The target is an alpha/beta hydrolase from Bacillota.

Target sequence: MKTTKFYLAKIPVIIWSVESDKVFIYVHGKMSNKESAKLFASIAQSRGYQTISFDLPEHGERKDENYRCNVFNGVFDLRQISAYALANWKTVSLYACSLGAYFSLQAYKDCINCRYGISYQKYV

Starting minibinder sequence: MSKEIMKALDKVLKGEIKKEDFFELFYKVNKEIIEEAGISKEEKFEALDESIDFIREFKKAQKNQ

Predicted complex (target, then binder):
């Protein structure tokens, strides 16, 4: 499966799959990282979606940062990723697990323009 | 509100409520955002239906890993 890795500011990002006008934002849960989106991305690809995943604060490549995994930082990062997705894809959906779902609920509480998708949650 | 949506989604995935009831709830809660984005009710319901089918497939695949 094609992958493109880059940094959105300090946020490590993977875009999965070949180009499409549809994307899922994948928000990983605690004790996980952006690479955990692989299975999700393979199924998304079969349905014509790309997937964008990123490392939450203190996870993946960010374990040595002084950027704590709290609601303010998590929501700020998700808003940056969401803005990037809305700028680059026609259709944007979101899937989130546990900790990622908590940040997603807080982010959308402030009326972020999210056109699509179901946030799936697995609470801790 | 977001808790209500997530609880309803869980119930749909368990077969405890109909997808259509979830679609109406989702639309009601997010109406302003969906309309501001220029998305019709029908387009949104189609996207939600596709997403539910996707989530069911993904969760089945997770169990088999």
């Amino acid at each position: 499966m094609k992958t493109t890795k880059f940094y959105l500011a300090k946020i490590p990002v993977i875009i999965w799959s070949v180009e499409s006008d549809k994307v899922f934002i994948y928000v990983h849960g605690k004790m996980s990282n952006k690479e955990s989106a692989k299975l999700f991305a393979s199924i998304a690809q079969s349905r014509g979606y790309q997937t964008i995943s990123f490392d939450l604060p203190e996870h993946g490549e960010r374990k040595d940062e002084n950027y704590r995994c709290n609601v303010f930082n998590g929501v700020f990062d998700l808003r940056q990723i969401s803005a990037y997705a809305l700028a680059n894809w026609k259709t944007v959906s979101l899937y989130a697990c546990s900790l990622g779902a908590y940040f997603s609920l807080q982010a959308y509480k402030d009326c972020i323009n999210c056109r699509y998708g179901i946030s799936y949650q697995k609470y801790v | 509100m977001s808790k209500e949506i997530m609880k309803a989604l869980d119930k749909v995935l368990k077969g405890e409520i109909k997808k259509e009831d979830f679609f109406e709830l989702f639309y009601k809660v997010n109406k302003e955002i969906i309309e501001e984005a220029g998305i019709s009710k029908e387009e949104k319901f189609e996207a939600l239906d596709e997403s539910i089918d996707f989530i069911r497939e993904f969760k089945k695949a997770q169990k088999n890993q």

Every structure and every change in binding described here is a computed prediction, and none has been checked by measurement.

## Round 1

Q: The starting design is the first template. Its A37, in helix 2, grazes target R115, while I52, in helix 3, has no steady target contact. What does A37W/I52M do?

A: Predicted affinity falls, and the variant has no reliable pose from which to read contacts. Tryptophan may be too bulky beside the target's R115 loop, or losing I52 may disturb the binder itself.

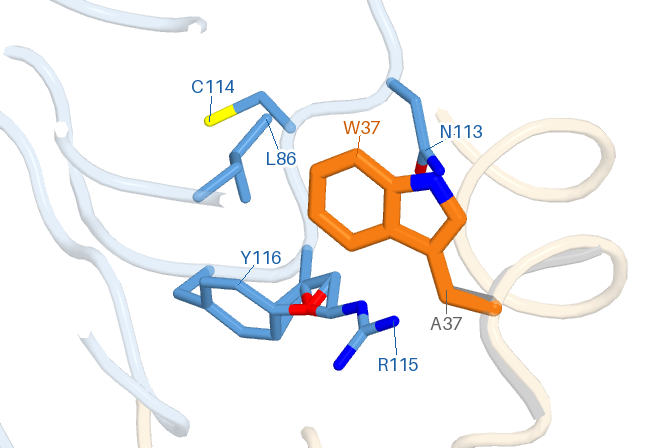
A37W, laid onto the template's pose near target N113, R115 and Y116, with the old side chain gray, the new one orange and target residues blue. Dashes in these pictures mark polar contacts in a single prediction; a bond that most other predictions lack is treated as absent in the text.

## Round 2

Q: Binder E50, in helix 3, forms a salt bridge with target K22 and both hydrogen-bonds to and rests against target Y49. What happens when it changes alongside I52, in E50Q/I52M?

A: The predicted loss is large, and the binder cannot be placed with confidence. Glutamine can hydrogen-bond but lacks the charge for a salt bridge. Since the milder loss in round 1 also involved I52M, suspicion falls on that missing charge.

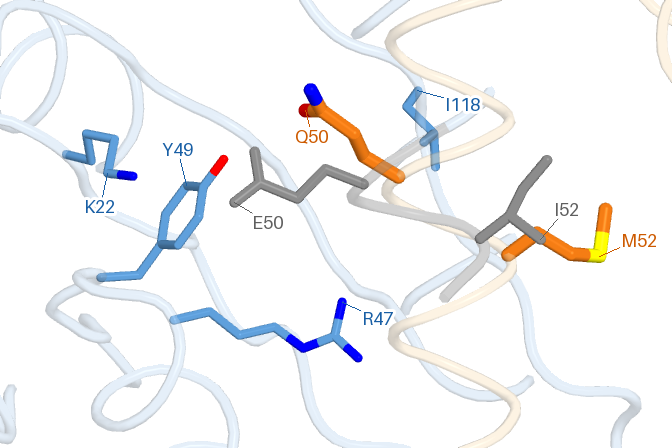
E50Q/I52M, with target K22, R47, Y49 and I118.

## Round 3

Q: Neither L13, in binder helix 1, nor I52 touches the target consistently. How does L13M/I52A fare?

A: It ranks far worse, with no dependable pose. Target contacts do not explain this. These hydrophobic residues may support the binder's own fold, where shrinking isoleucine to alanine could leave a cavity.

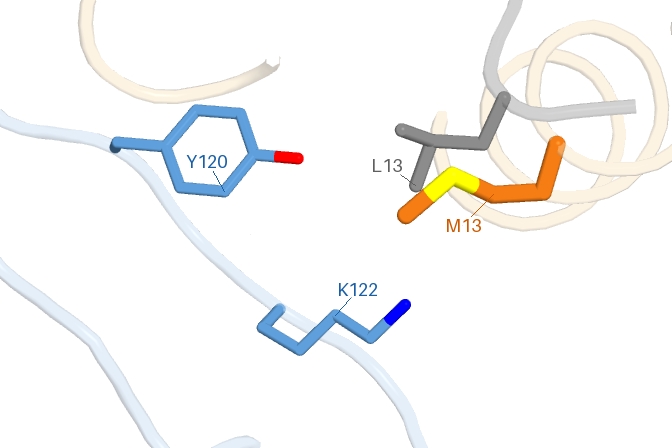
L13M, near target Y120 and K122.

## Round 4

Q: Binder S2, in helix 1, lies against target L105. F58, in helix 3, sits among target L39, F40, I43 and Y95. What is the effect of S2A/F58Y?

A: Predicted affinity is about unchanged, so the template stays. The pose shifts and A2 only brushes L105, while Y58 keeps all four partners. Tyrosine retains the aromatic ring, which probably suits this hydrophobic patch.

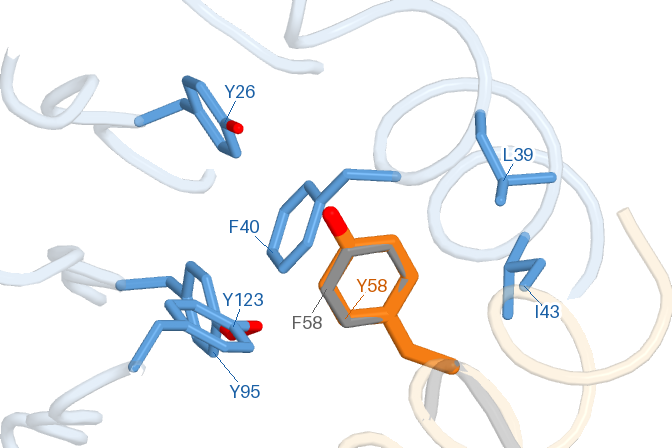
F58Y, with target Y26, L39, F40, I43 and Y95.

## Round 5

Q: Binder F54, in helix 3, is surrounded by target F24, F40, I43, A44 and R47. What follows from S2E/F54H, which also replaces the serine beside target L105?

A: The pair is predicted to weaken binding and leaves the pose uncertain. Histidine brings polar nitrogens into a mostly nonpolar pocket, and glutamate brings charge toward a leucine. Either could be costly.

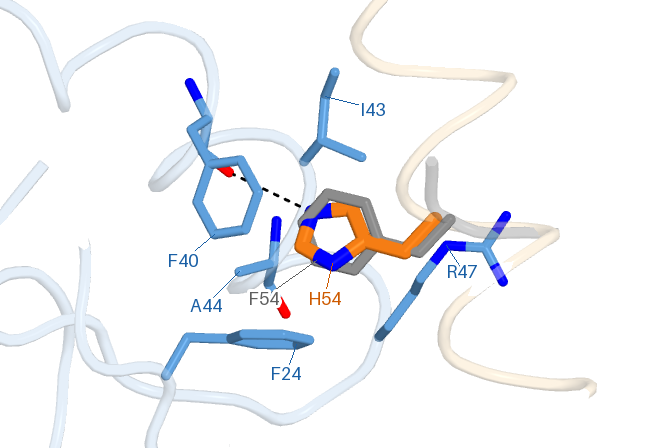
F54H, with target F24, F40, I43, A44 and R47.

## Round 6

Q: I33, in binder helix 2, leans on target N113, and K59, in helix 3, has no regular partner. Where does I33A/K59R rank?

A: It ranks about level with the template and is not kept. In a shifted pose, A33 skims target I112 and R59 skims target Y95 and Y116. The N113 contact seems dispensable, unless the two substitutions offset each other.

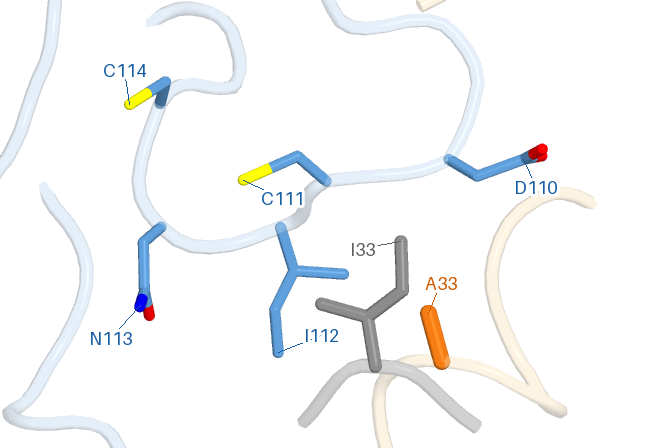
I33A, beside target I112, N113 and C114.

## Round 7

Q: Binder L13 has no lasting hold on the target, and A37 only just reaches target R115. What does enlarging both, with L13F/A37Q, do?

A: The predicted effect is negative, and no trustworthy pose emerges. There is little target contact to lose here, so crowding within the binder or at the interface edge is a possible cause.

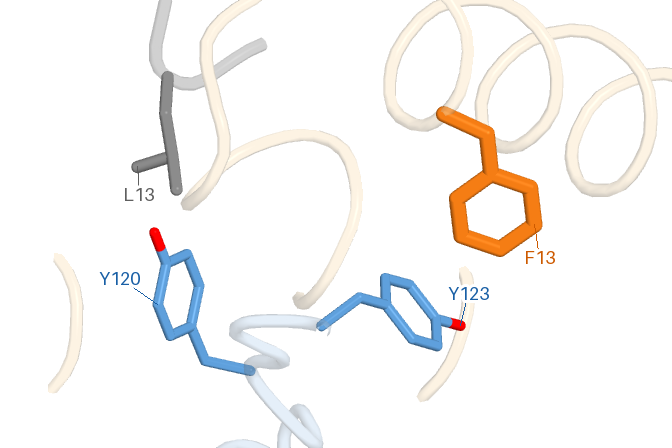
L13F, laid onto the template's pose near target Y120 and Y123.

## Round 8

Q: In binder helix 3, I55 touches target Y95, and F58 meets target L39, F40, I43 and Y95. What comes of I55V/F58P?

A: Predicted affinity falls sharply, with no clear placement of the binder. Proline removes the aromatic ring and cannot donate a helical backbone hydrogen bond, making it the likelier culprit. The shorter valine may add to the cost.

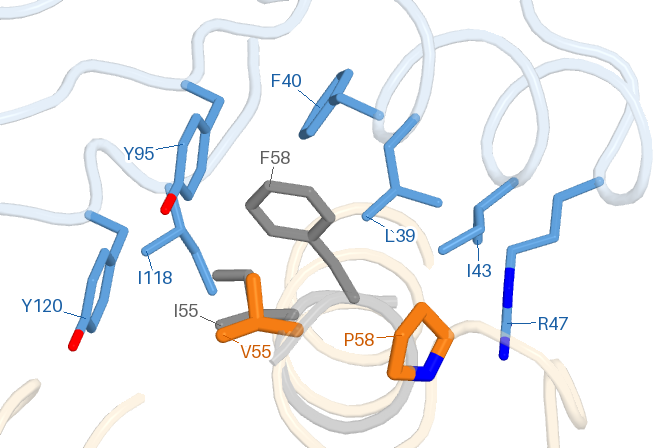
I55V/F58P, laid onto the template's pose near target L39, F40, I43 and Y95.

## Round 9

Q: I39, in a binder loop, rests against target R115, and A61, in helix 3, against target L39. How does I39M/A61S compare?

A: It is predicted to weaken binding greatly, and its pose is unresolved. Serine is more polar than alanine and less favorable in a helix, so it may suit the spot beside L39 poorly. Flexible methionine might also anchor the loop less well.

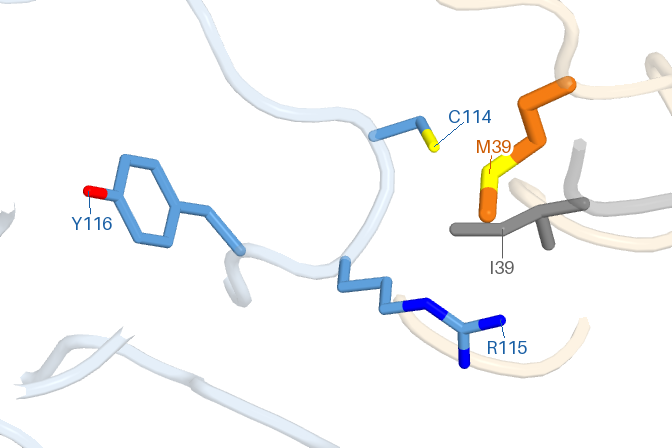
I39M, beside target C114, R115 and Y116.

## Round 10

Q: Binder F54 occupies the pocket around target F24 and F40, and A61 adjoins target L39. What does F54Y/A61F bring?

A: The result is a large predicted loss without a credible pose. Tyrosine may push a hydroxyl into a pocket with no room for it, while phenylalanine may not fit where alanine does. The pair cannot separate these explanations.

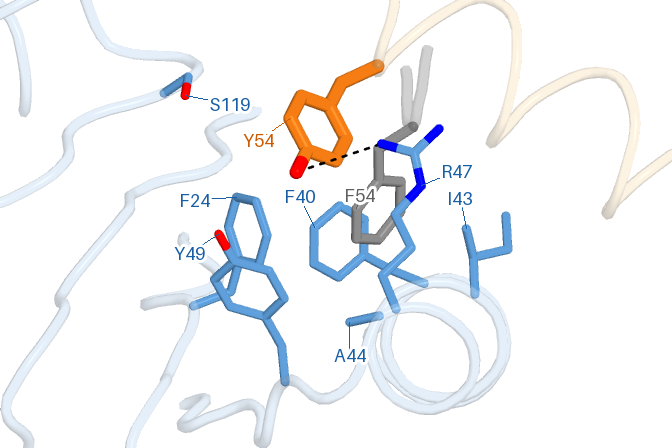
F54Y, with target F24, F40, I43, A44, R47 and Y49.

## Round 11

Q: Binder E50 engages target K22 and Y49, whereas I52 has no fixed target partner. What about E50A/I52N?

A: This variant ranks far worse and cannot be positioned reliably. Alanine can form neither the salt bridge nor the side-chain hydrogen bond, and asparagine is a poor helix former. Every variant altering I52 loses ground, so the blame cannot rest on position 50 alone.

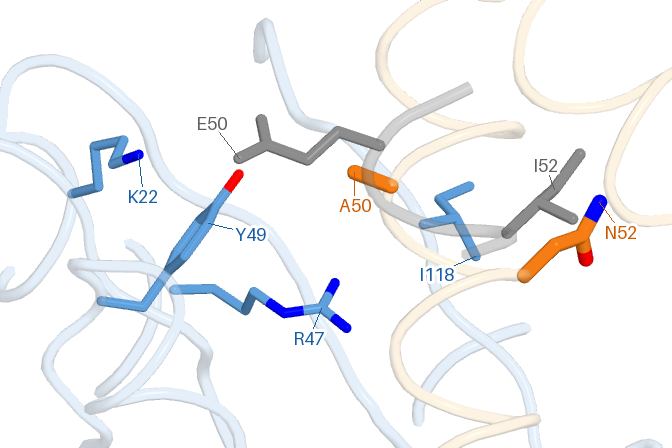
E50A/I52N, with target K22, R47, Y49 and I118.

## Round 12

Q: M6, in binder helix 1, lightly touches target L105. K44, in helix 3, hydrogen-bonds to the backbone of target R115. What is predicted for M6E/K44L?

A: Predicted affinity drops, and the pose is in doubt. Leucine has no side-chain donor to replace lysine's, and glutamate is a poor partner for L105. Both may contribute.

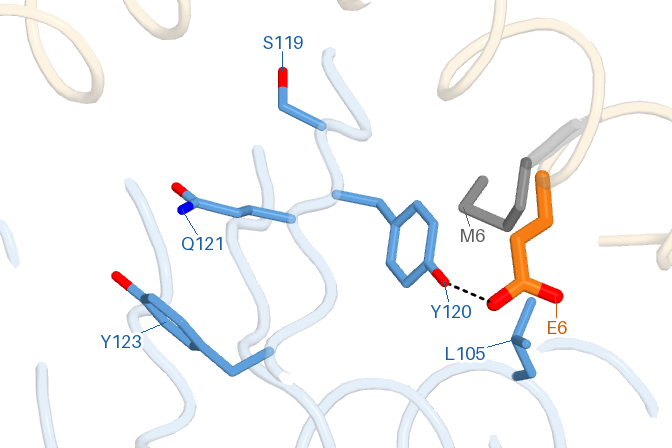
M6E, near target L105, Y120 and Y123.

## Round 13

Q: Binder K59 makes no consistent target contact, and A61 sits against target L39. Which way does K59I/A61G go?

A: The predicted effect is strongly negative, with no settled pose. Glycine removes the methyl group facing L39 and tends to loosen helices, while isoleucine's branching near the backbone may add strain. All three replacements of A61 accompany large losses, suggesting that alanine suits this spot, though none is tested alone.

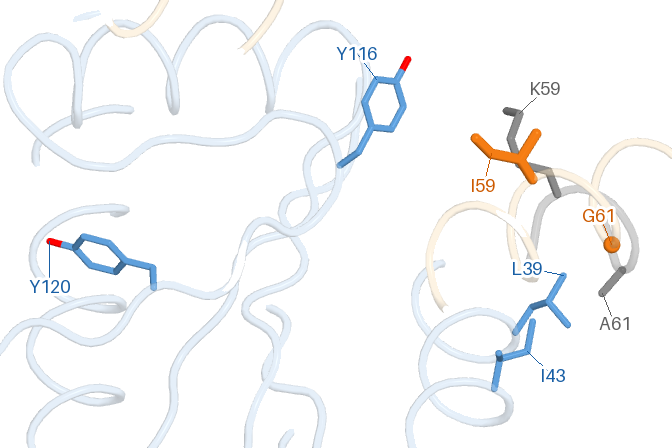
K59I/A61G, with target L39, I43, Y116 and Y120.

## Round 14

Q: F22, in binder helix 2, has no steady partner on the target, while F58 covers target L39, F40, I43 and Y95. What does F22W/F58K do?

A: Predicted affinity falls steeply, and no convincing pose remains. Lysine would carry a charge into a hydrophobic patch, probably at a high cost in lost hydration. The larger tryptophan could also disrupt the binder's core.

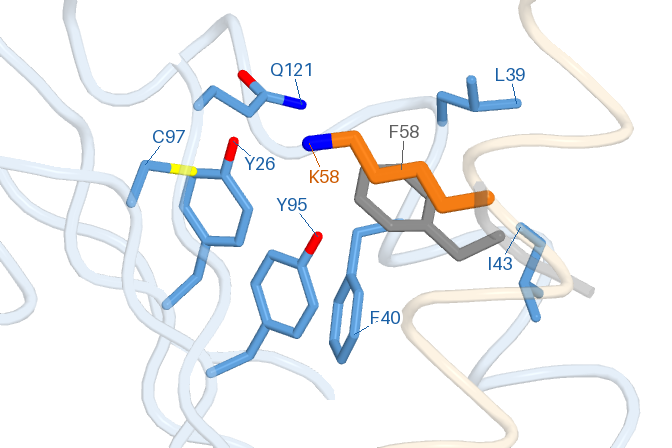
F58K, with target Y26, L39, F40, I43 and Y95.

## Round 15

Q: Binder F54 contacts target F24, F40, I43, A44 and R47, and F58 shares F40 and I43 while also meeting L39 and Y95. How does F54I/F58Y fare?

A: The predicted gain is large, and this becomes the template. The pose shifts, with I54 giving up target I43 for Y49 and keeping its other partners. Y58 retains its neighbors and adds a hydrogen bond to target Y26.

Elsewhere, binder S51 now meets target F24 and hydrogen-bonds to S93, and binder K44 bonds to the backbone of target Y116. Binder Q65 leaves target L39.

F58Y brings no gain alongside S2A in round 4, which points to F54I or to the combination. A smaller, still nonpolar side chain at 54 may let the helix settle where these hydrogen bonds can form.

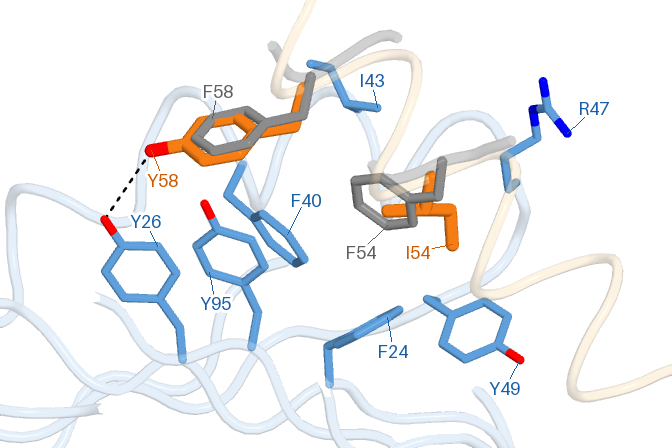
F54I/F58Y, with target F24, Y26, F40, I43, R47, Y49 and Y95.

## Round 16

Q: In the new template, binder I33 has no steady target contact and K59 glances off target Y120. What is the effect of I33D/K59L?

A: The pair is predicted to strengthen binding and is carried forward. L59 lies against target K122, binder M6 settles against target L105, and D33 has no regular partner. Leucine may suit the hydrocarbon stretch of K122 while removing a like charge nearby, although D33 could help indirectly. The loss with K59I is a poor comparison, since it involves A61G and the earlier template.

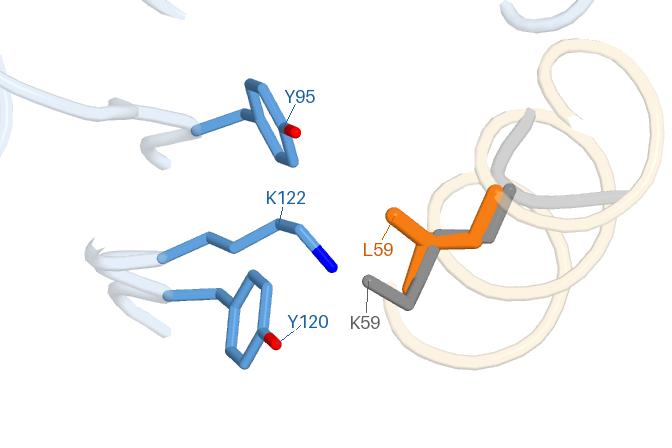
K59L, with target Y95, Y120 and K122.

## Round 17

Q: L9, in binder helix 1, now rests against target I118 and Y120, and I55 against target F24, Y95 and Y120. What does shortening both, with L9A/I55V, do?

A: The variant ranks worse, so the template stands. A9 scarcely reaches its partners, and V55 keeps F24 and Y95 but trades Y120 for S119. Binder D10 loses its hydrogen bond to target Y120, and binder F22 and L48 lose target I118.

New contacts form from binder M6, L48 and L59 to target Y120, G117 and Q121, respectively, but apparently do not compensate. The smaller side chains probably leave I118 and Y120 less well covered.

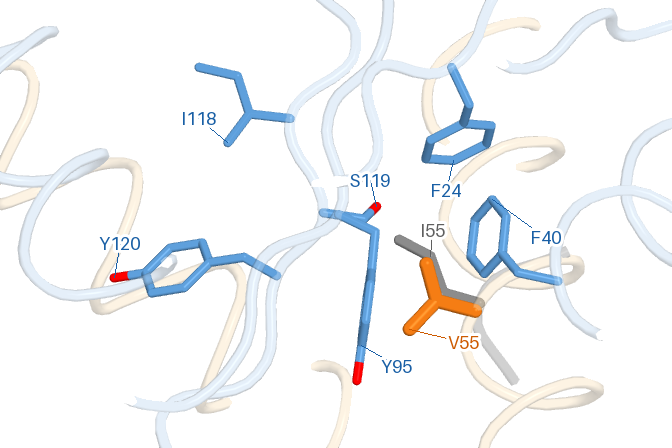
I55V, with target F24, Y95, I118, S119 and Y120.

## What the target wants

The best design is the round 16 template, carrying I33D/F54I/F58Y/K59L. It ranks far better than the start, and its predicted interface is confident.

Final sequence: MSKEIMKALDKVLKGEIKKEDFFELFYKVNKEDIEEAGISKEEKFEALDESIDIIREYLKAQKNQ

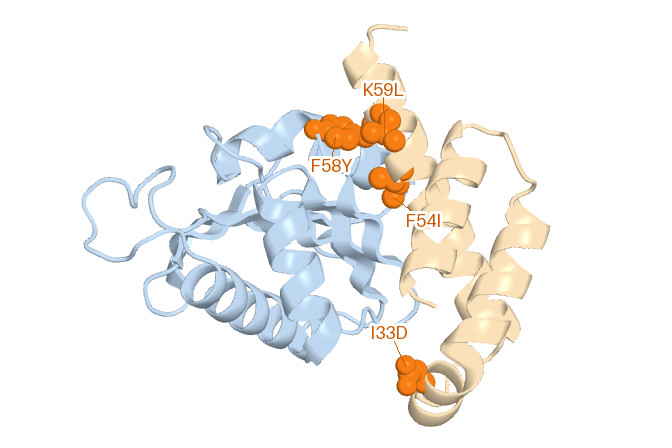
The final complex, with the target pale blue, the binder pale orange and the side chains that differ from the start as orange spheres.

The predictions favor an interface carried by binder helix 3. It has a compact hydrophobic side chain at 54 against target F24 and F40, isoleucine at 55 against F24, Y95 and Y120, and tyrosine at 58, covering the L39/F40/I43 patch while bonding to Y26. Leucine at 59 adds contact with target K122.

Polar contacts surround this center. Binder E50 and E57 form salt bridges with target K22 and R47, S51 bonds to target S93, and K44 bonds to the backbone of target Y116 and G117. Binder L9, L13, F22, F26 and L48 supply hydrophobic cover for target I118 and Y120, and D10 hydrogen-bonds to Y120.

Because every substitution comes paired, the cautions are inferences. The predictions disfavor polar rings at 54, lysine or proline at 58, removing the charge at 50 or the donor at 44, and shortening 9 and 55 together. They also favor leaving I52 and A61 alone, even though neither is a steady target contact in the final design.